# Reading a minibinder's interface, swap by swap

The starting design is a helical minibinder of 90 residues, modelled against a 3D domain-containing protein from Desulfolutivibrio. The target sequence may be just one domain of that protein.

Target sequence: MLLFSAMAFLQSRTAALANKTAQAAVELSMRLADARSAGDLFAPSPEPRLFAVTVTAYSPTPDQTWGDPWTGAMGRRVRPGKTLAVSHDLKHLLGSRVYVQGVGYLVAEDLMHPRWENRVDLCLRTRDRAEAFGIRQLNMVVLD

Starting binder sequence: MSREEERKELQRQLREKGFRFMEEREDEISFEEIVQKVRLGNKMDRVLKVLFALGEDKDPEEIIERAKRILREYFGEKEYFERMFPAFFE

This is the structural model for those sequences.
């Protein structure tokens, strides 16, 4: 197929996009029986999901949780240093791995009180550590 | 109450209870570098997804080697993929 649909679609931008390597061009041309597949190869990827959030901390104790202090919103045991509770406007992040600037790699697996928005709560082992963390405004990126 | 007002109120309440805000610690890896790694990972996932769809019954190792070549030569102008995902390119 000399004028496969993917190349025709890209024709207005094609010299730079069509290929800087002979090997990739040859392989792609030999495989372009399906122009949709070629278009998918060069289509934009999803951008990273970024959030500017208020970050606080808690410890899994009865006076700082609503039920069993060691059971998160997804039914799993919370893990100090790994579990992040998210506000309800961020509940679509439950199950995701995230990175919080200045804090590290965490998993969104618990929910905060419904009154809060744009907020995450870091699970730490002790009340003293949670209090020492304080309140911070940090950037967060979803990893998966 | 606005989100900004809620943030100020929480901060005030914590300070009234004697909480101290922690000093910022130096990060070993910049946040911007992690964001770029996520962006490159998304591109790599797309390339792999497309190549496995085209290669249906082909040897997965052959498909992966083709993906490595495409990422190096077509998408990796400054070799960002190898730097960000060294284990994949071994």
């Amino acid at each position: 197929m000399l004028l496969f649909s993917a190349m025709a679609f890209l024709q207005s931008r094609t010299a730079a996009l069509a290929n800087k390597t002979a090997q990739a061009a040859v392989e792609l041309s030999m495989r372009l029986a399906d122009a949709r597949s070629a278009g998918d190869l060069f289509a934009p990827s999803p951008e990273p999901r970024l959030f500017a959030v208020t970050v606080t901390a808690y410890s899994p104790t009865p006076d700082q949780t609503w039920g069993d202090p060691w059971t998160g919103a997804m039914g799993r045991r919370v893990r100090p240093g790994k579990t992040l509770a998210v506000s309800h406007d961020l509940k679509h992040l439950l199950g995701s791995r995230v990175y919080v600037q200045g804090v590290g790699y965490l998993v969104a697996e618990d929910l905060m009180h419904p009154r809060w928005e744009n907020r995450v709560d870091l699970c730490l082992r002790t009340r003293d550590r949670a209090e020492a963390f304080g309140i911070r405004q940090l950037n967060m990126v979803v990893l998966d | 109450m606005s989100r900004e007002e809620e943030r100020k109120e929480l901060q005030r309440q914590l300070r009234e209870k004697g909480f101290r805000f922690m000093e910022e610690r130096e990060d070993e890896i910049s946040f911007e570098e992690i964001v770029q790694k996520v962006r490159l990972g998304n591109k790599m996932d797309r390339v792999l997804k497309v190549l496995f769809a085209l290669g249906e019954d082909k040897d997965p190792e052959e498909i992966i080697e083709r993906a490595k070549r495409i990422l190096r030569e077509y998408f990796g102008e400054k070799e960002y993929f190898e730097r960000m995902f060294p284990a994949f390119f071994e």

The binder's second helix lies along the target, with Phe31, Ile34, Val35 and Val38 against a largely hydrophobic patch that includes target Pro48, Leu50, Tyr99, Val141 and Leu143. Further along, binder Asn42 and Arg46 hydrogen-bond to the backbone of a target loop and the adjoining helix, while Val47 and Val50 rest on target Leu41.

Every structure and every effect on binding here is a computational prediction, and none has been measured. All swaps are in the binder, and each design is compared with the incumbent, the best design so far.

## 1. F31P/R46M

Phe31 sits against target Leu50, Tyr99, Gln101, Asn139, Met140 and Val141. Arg46 hydrogen-bonds to the backbone of target Asp40 and Pro44. How does predicted affinity change with F31P/R46M?

It falls sharply, and the binder has no reliable placement. Proline removes a broad ring and can distort a helix, while methionine lacks arginine's hydrogen-bond donors. Either could be responsible, and the incumbent stays.

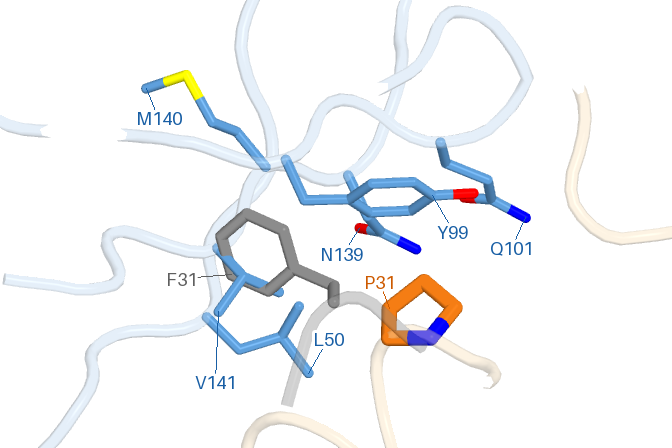
Close-up of F31P by target Leu50, Tyr99 and Val141, with the old side chain gray, the new one orange and target residues blue. Only one of the repeated predictions is pictured each time, with dashes for its possible hydrogen bonds; only those that persist from model to model count as bonds in the text.

## 2. R39A/F75A

Arg39 forms a salt bridge with target Glu47 and leans on Pro48, while Phe75 touches target Phe42. What would you expect R39A/F75A to do to binding?

It is predicted to weaken it greatly, so the pair is dropped. No convincing complex emerges, plausibly because alanine supplies neither the charge nor the reach of the residues it replaces.

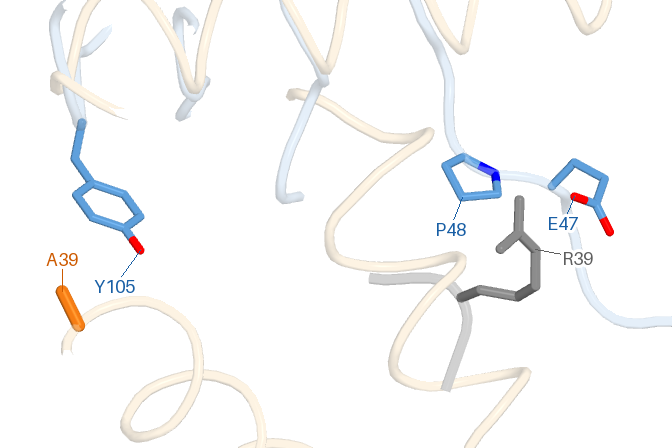
Overlay of R39A near target Glu47, Pro48 and Tyr105.

## 3. D27G/R39I

Asp27 has no lasting target contact, and Arg39 pairs with target Glu47. Would you keep or toss D27G/R39I?

Toss: predicted binding is far worse, and the pose is uncertain. Isoleucine cannot form the salt bridge, though glycine may also loosen the binder's first helix.

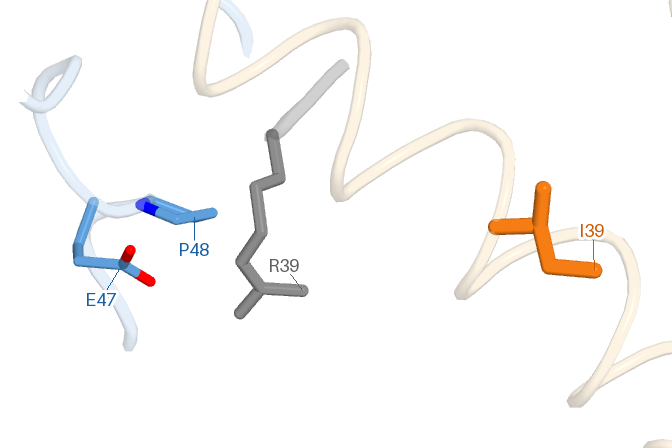
Overlay of R39I near target Glu47 and Pro48.

## 4. F31N/R69E

Phe31 covers the patch around target Leu50 and Tyr99, whereas Arg69 has no regular partner on the target. Where does F31N/R69E take predicted affinity?

Steeply down, leaving the incumbent in place. The model finds no dependable pose. Small, polar asparagine seems a poor match for a greasy patch, although the charge reversal at 69 could contribute.

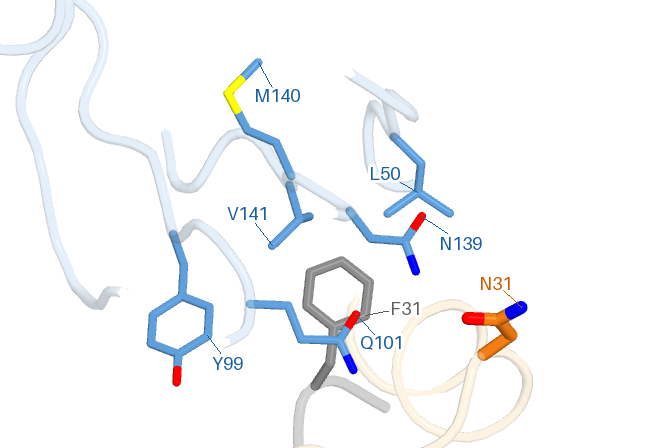
Overlay of F31N among target Leu50, Tyr99, Gln101 and Val141.

## 5. I29L/F31V

Ile29, in a loop, only grazes target Tyr99, on which Phe31 also rests. What might I29L/F31V do to the predicted strength of binding?

It is predicted to weaken it severely, with no settled pose, and is discarded. Valine is hydrophobic but much smaller than phenylalanine, so coverage may matter as well as greasiness. The leucine's share is unknown.

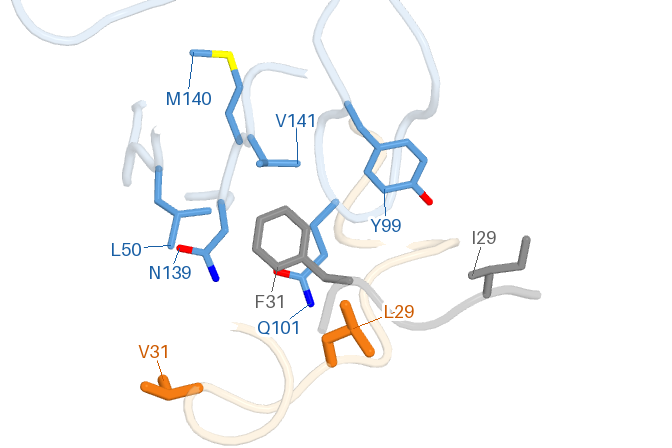
Overlay of I29L/F31V near target Leu50, Tyr99 and Val141.

## 6. K58T/E73F/F75G

Lys58 makes no persistent target contact, Glu73 touches target Thr21, and Phe75 meets target Phe42. Is K58T/E73F/F75G one to keep or to toss?

Toss, as modelled binding is much poorer and the placement unclear. Glycine removes a ring and makes the loop more flexible, which may hurt, but the three swaps cannot be separated.

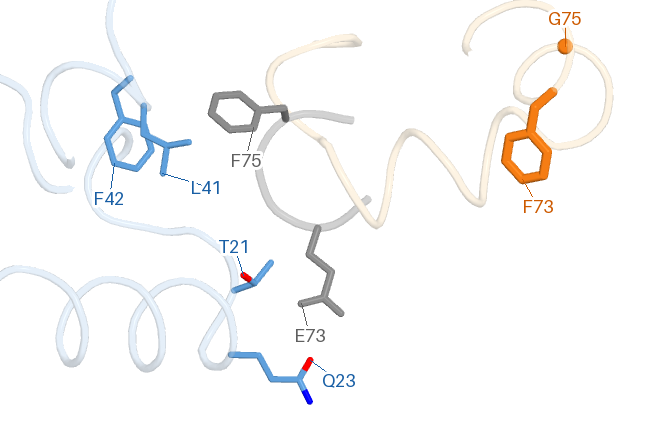
Overlay of E73F/F75G near target Thr21, Gln23, Leu41 and Phe42.

## 7. R39W/V47F

Arg39 lies against target Glu47 and Pro48, and Val47 against target Leu41. How does predicted affinity respond to R39W/V47F?

It falls, and the incumbent stands. With no trustworthy pose to inspect, one can only infer that tryptophan misses the charge pairing or that the larger rings fit badly.

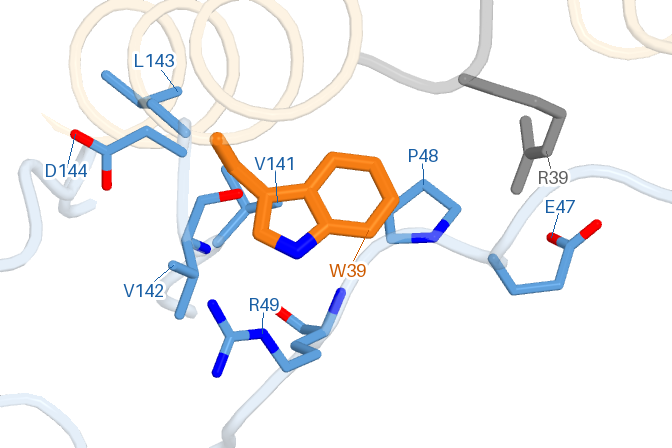
Overlay of R39W near target Glu47, Pro48, Arg49 and Leu143.

## 8. F19V/R39L

Phe19, on the first helix, has no stable target contact, while Arg39 has its bridge to target Glu47. What do you expect of F19V/R39L?

Predicted binding is much weaker, so the design is set aside. The docking is unresolved. Alanine, isoleucine, tryptophan and leucine at 39 all appear in losing designs, suggesting that the positive charge matters, though each comes with another swap.

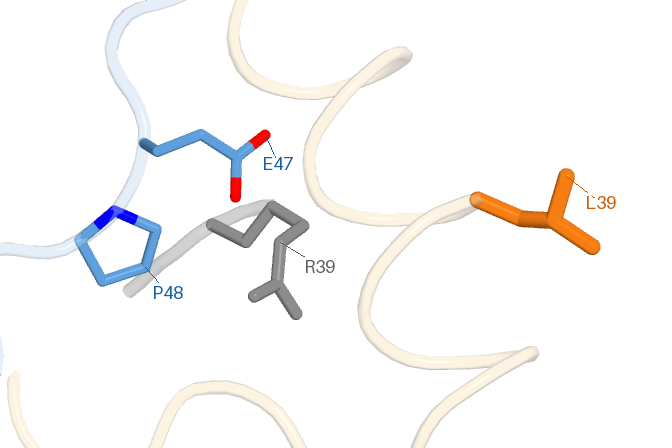
Overlay of R39L beside target Glu47 and Pro48.

## 9. R3Q/E73P

Arg3 forms a salt bridge with target Glu117, and Glu73 rests on target Thr21. Keep or toss R3Q/E73P?

Toss: predicted binding worsens, and the binder's position is in doubt. Glutamine gives up a charge pair, and proline may disturb the third helix.

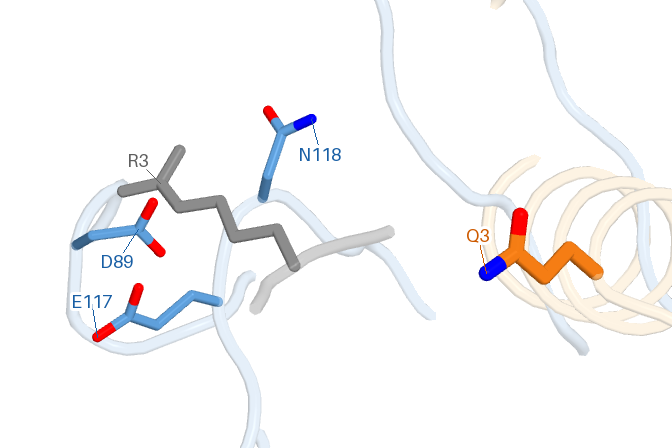
Overlay of R3Q near target Asp89, Glu117 and Asn118.

## 10. M22L/R25H/M84F

Met22 touches target Arg136, Arg25 just brushes target Gly102, and Met84 has no consistent target contact. What happens to predicted affinity with M22L/R25H/M84F?

It rises sharply, making this the new incumbent. The binder shifts, and Leu22 lies against target Tyr105 with a backbone hydrogen bond to it. Binder Glu16 gains a salt bridge to target Arg97, and Phe19 settles on target Arg97 and Leu143.

Neither His25 nor Phe84 holds a target contact. The gain likely comes from seating the first helix on the target's strands, but no single swap can claim it.

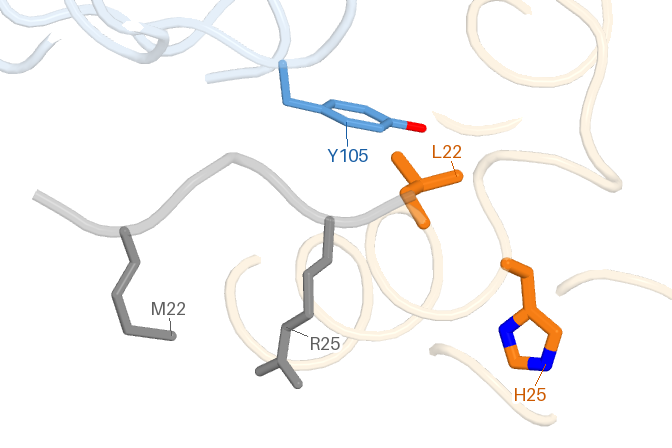
M22L/R25H and target Tyr105, with the old binder laid onto the new pose.

## 11. E26K/F31E

Glu26 rests on target Tyr105, and Phe31 still spans the patch around target Leu50 and Val141. What should E26K/F31E do to binding?

It is expected to weaken it drastically, and the pair is rejected. No credible pose remains. Burying glutamate on a nonpolar surface would be costly, which fits the losses accompanying proline, asparagine and valine here, though Lys26 may add to the damage.

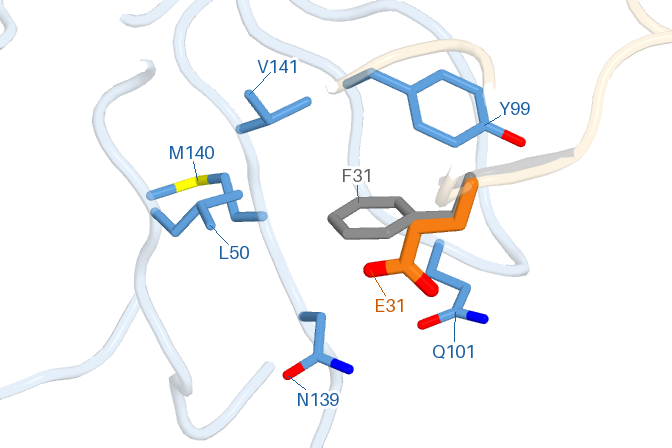
Overlay of F31E among target Leu50, Tyr99, Met140 and Val141.

## 12. F19D/Y74R

Phe19 now contacts target Arg97, Tyr105 and Leu143, while Tyr74 touches target Phe42. Would you keep F19D/Y74R or toss it?

Toss, because computed binding worsens. Arg74 still reaches target Phe42. Asp19 forms a salt bridge with target Arg97, but binder Glu16 loses its own. The design seems to trade one bridge for another while surrendering the ring's packing.

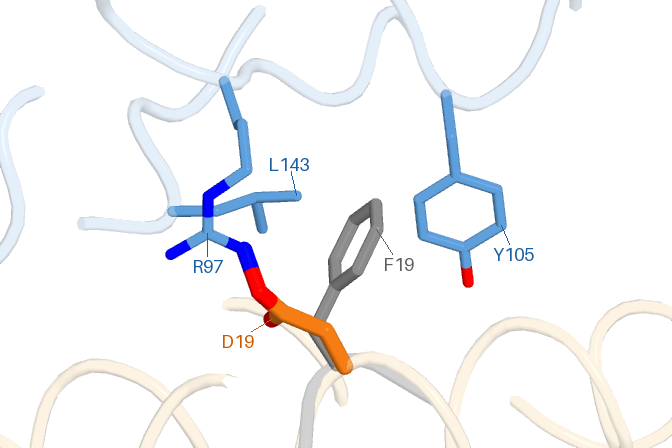
Close-up of F19D with target Arg97, Tyr105 and Leu143.

## 13. F19W/N42E/Y74L

Phe19 lies on target Arg97, Tyr105 and Leu143, Asn42 bonds to the backbone of target Pro46, and Tyr74 meets target Phe42. How does F19W/N42E/Y74L affect predicted affinity?

It falls, so the incumbent remains. Trp19 contacts target Arg97, Leu143 and Asp144. Glu42 bonds to target Ser45 and rests on Pro46, while Leu74 only skims the target. Binder Arg46 gains a bond to target Ala43's backbone, and Glu56 a bridge to target Arg31.

However, both position 19 and binder Ile34 lose touch with target Tyr105, which may outweigh those additions.

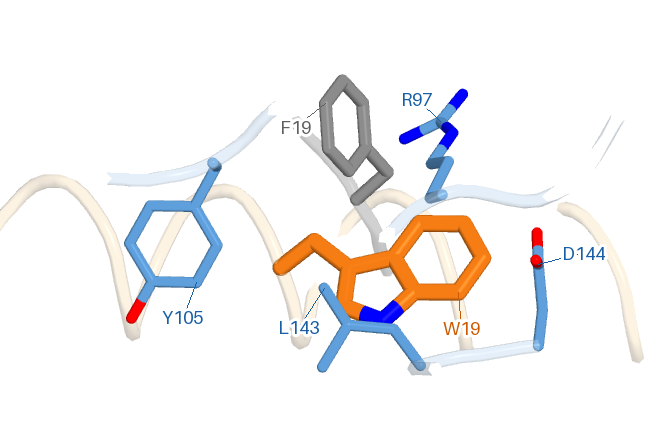
Close-up of F19W with target Arg97, Tyr105, Leu143 and Asp144.

## 14. I34L/V47F/E73Y

Ile34 touches target Tyr99 and Tyr105, Val47 touches target Leu41, and Glu73 now has no firm target contact. What would you anticipate from I34L/V47F/E73Y?

Binding is predicted to weaken, and these swaps are left behind. The pose moves, with Leu34 adding target Val141 and Leu143 and binder Arg46 resting on target Asp40. Yet binder Phe31 loses target Met140, and neither Phe47 nor Tyr73 holds a contact. Both designs containing V47F fare worse, hinting that this site prefers a compact side chain.

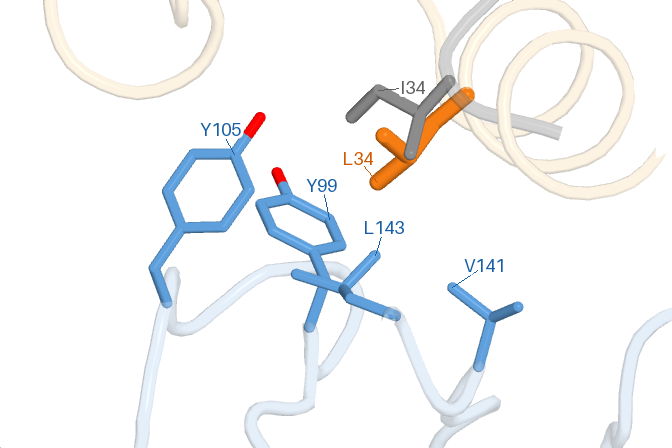
I34L near target Tyr99, Tyr105, Val141 and Leu143, with the old binder laid onto the new pose.

## 15. L22R/F75L

Leu22 lies against target Tyr105 and hydrogen-bonds to it through the backbone. Phe75 touches target Phe42. Keep or toss L22R/F75L?

Toss: predicted binding is far worse. The binder shifts, neither new residue keeps a contact, and Glu16 and Phe19 let go of target Arg97, with Phe19 also leaving Leu143. Arginine may unseat the first helix, although every design replacing Phe75 also does badly.

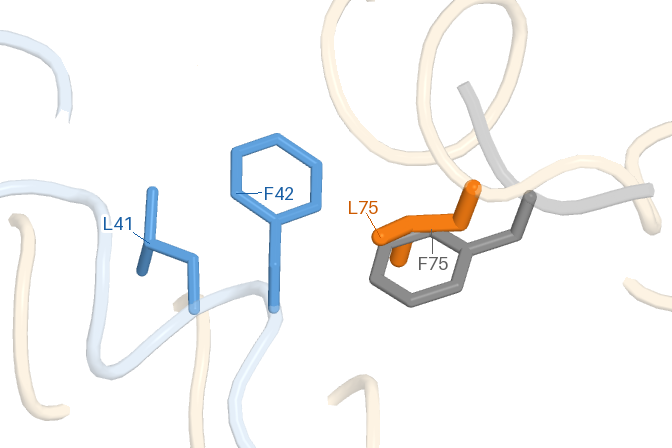
Close-up of F75L with target Leu41 and Phe42.

## 16. R46H/Y74P

Arg46 leans on target Leu41 and bonds to the backbone of Pro44, while Tyr74 touches target Phe42. What does R46H/Y74P do to predicted affinity?

It holds about steady, so the incumbent is retained. His46 bonds to the backbone of target Asp40 and touches Leu41 and Ser45. Pro74 still meets target Phe42, and binder Leu51 reaches target Leu41. One backbone bond apparently substitutes for another, and the tyrosine ring seems dispensable.

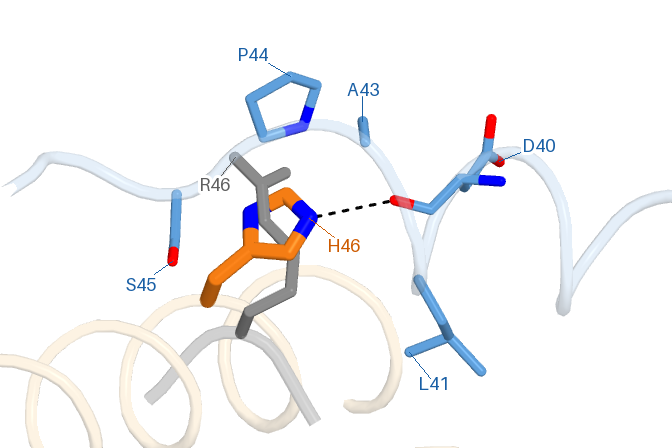
Close-up of R46H with target Asp40, Leu41, Pro44 and Ser45.

## 17. M44I/R46Q

Met44 has no sustained target contact, and Arg46 engages target Leu41 and the backbone of Pro44. How would you expect M44I/R46Q to affect binding?

It is predicted to strengthen it, and this design becomes the incumbent. Gln46 bonds to the backbone of target Asp40, Leu41, Ala43 and Ser45. Binder Lys43 adds a bond to target Leu41's backbone, Asn42 nestles against target Pro46, and Leu22 reaches target Leu143.

Glutamine's amide both donates and accepts hydrogen bonds, which likely suits this exposed backbone. Ile44 makes no steady contact but could help indirectly.

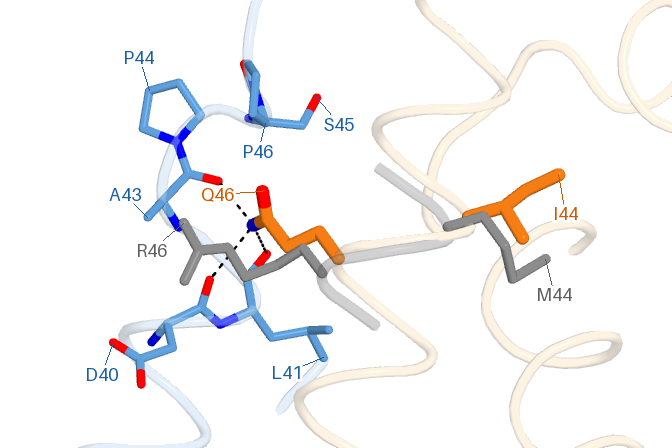
Close-up of M44I/R46Q with target Asp40, Leu41, Ala43 and Ser45.

## 18. N42R/Q46K

Asn42 rests on target Pro46 and bonds to its backbone, while Gln46 bonds to the target backbone between Asp40 and Ser45. Is N42R/Q46K a keep or a toss?

Either, since predicted binding is about the same, and the incumbent stays. Arg42 still touches target Pro46 and bonds to the backbone of Asp144, but approaches the like-charged target Arg49. Lys46 bonds to target Ser45 and the backbone of Leu41 and Ala43. Binder Ile70 gains contact with target Leu41 as Lys43 loses its bond there. The gains and losses appear to cancel.

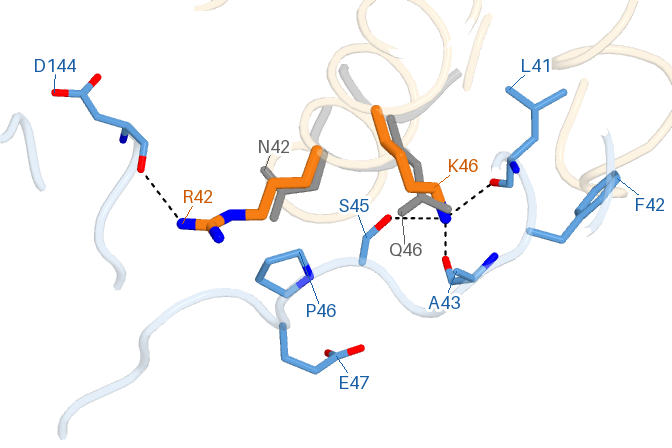
Close-up of N42R/Q46K with target Leu41, Ala43, Ser45, Pro46 and Asp144.

## What this target wants from a binder

The best design is number 17, carrying M22L/R25H/M44I/R46Q/M84F. Its interface is confidently modelled, and its predicted binding is far better than the start's.

Final binder sequence: MSREEERKELQRQLREKGFRFLEEHEDEISFEEIVQKVRLGNKIDQVLKVLFALGEDKDPEEIIERAKRILREYFGEKEYFERFFPAFFE

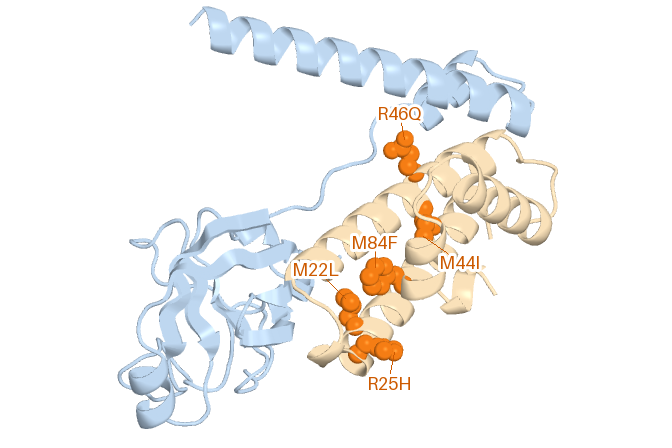
The whole final complex, with the target pale blue, the binder pale orange and side chains that differ from the start as orange spheres.

The predictions favor a second helix that covers the target's hydrophobic patch with a broad ring at binder position 31, flanked by Ile34, Val35 and Val38. They favor arginine at 39, opposite target Glu47, and a compact hydrophobic residue at 47, against target Leu41. Position 46 suits a side chain that hydrogen-bonds to the target backbone: glutamine features in the best design, while arginine, histidine and lysine appear workable.

On the first helix, the predictions favor Phe19 and Leu22 against target Tyr105 and Leu143, with Glu16 pairing with target Arg97.

They disfavor small or polar residues at 31, uncharged ones at 39, phenylalanine at 47, aspartate or tryptophan at 19, and arginine at 22. Phe75 is also safest left alone, although it is not among the final interface's contacts. Because every design combines swaps, these preferences are inferences from recurring patterns and modelled contacts.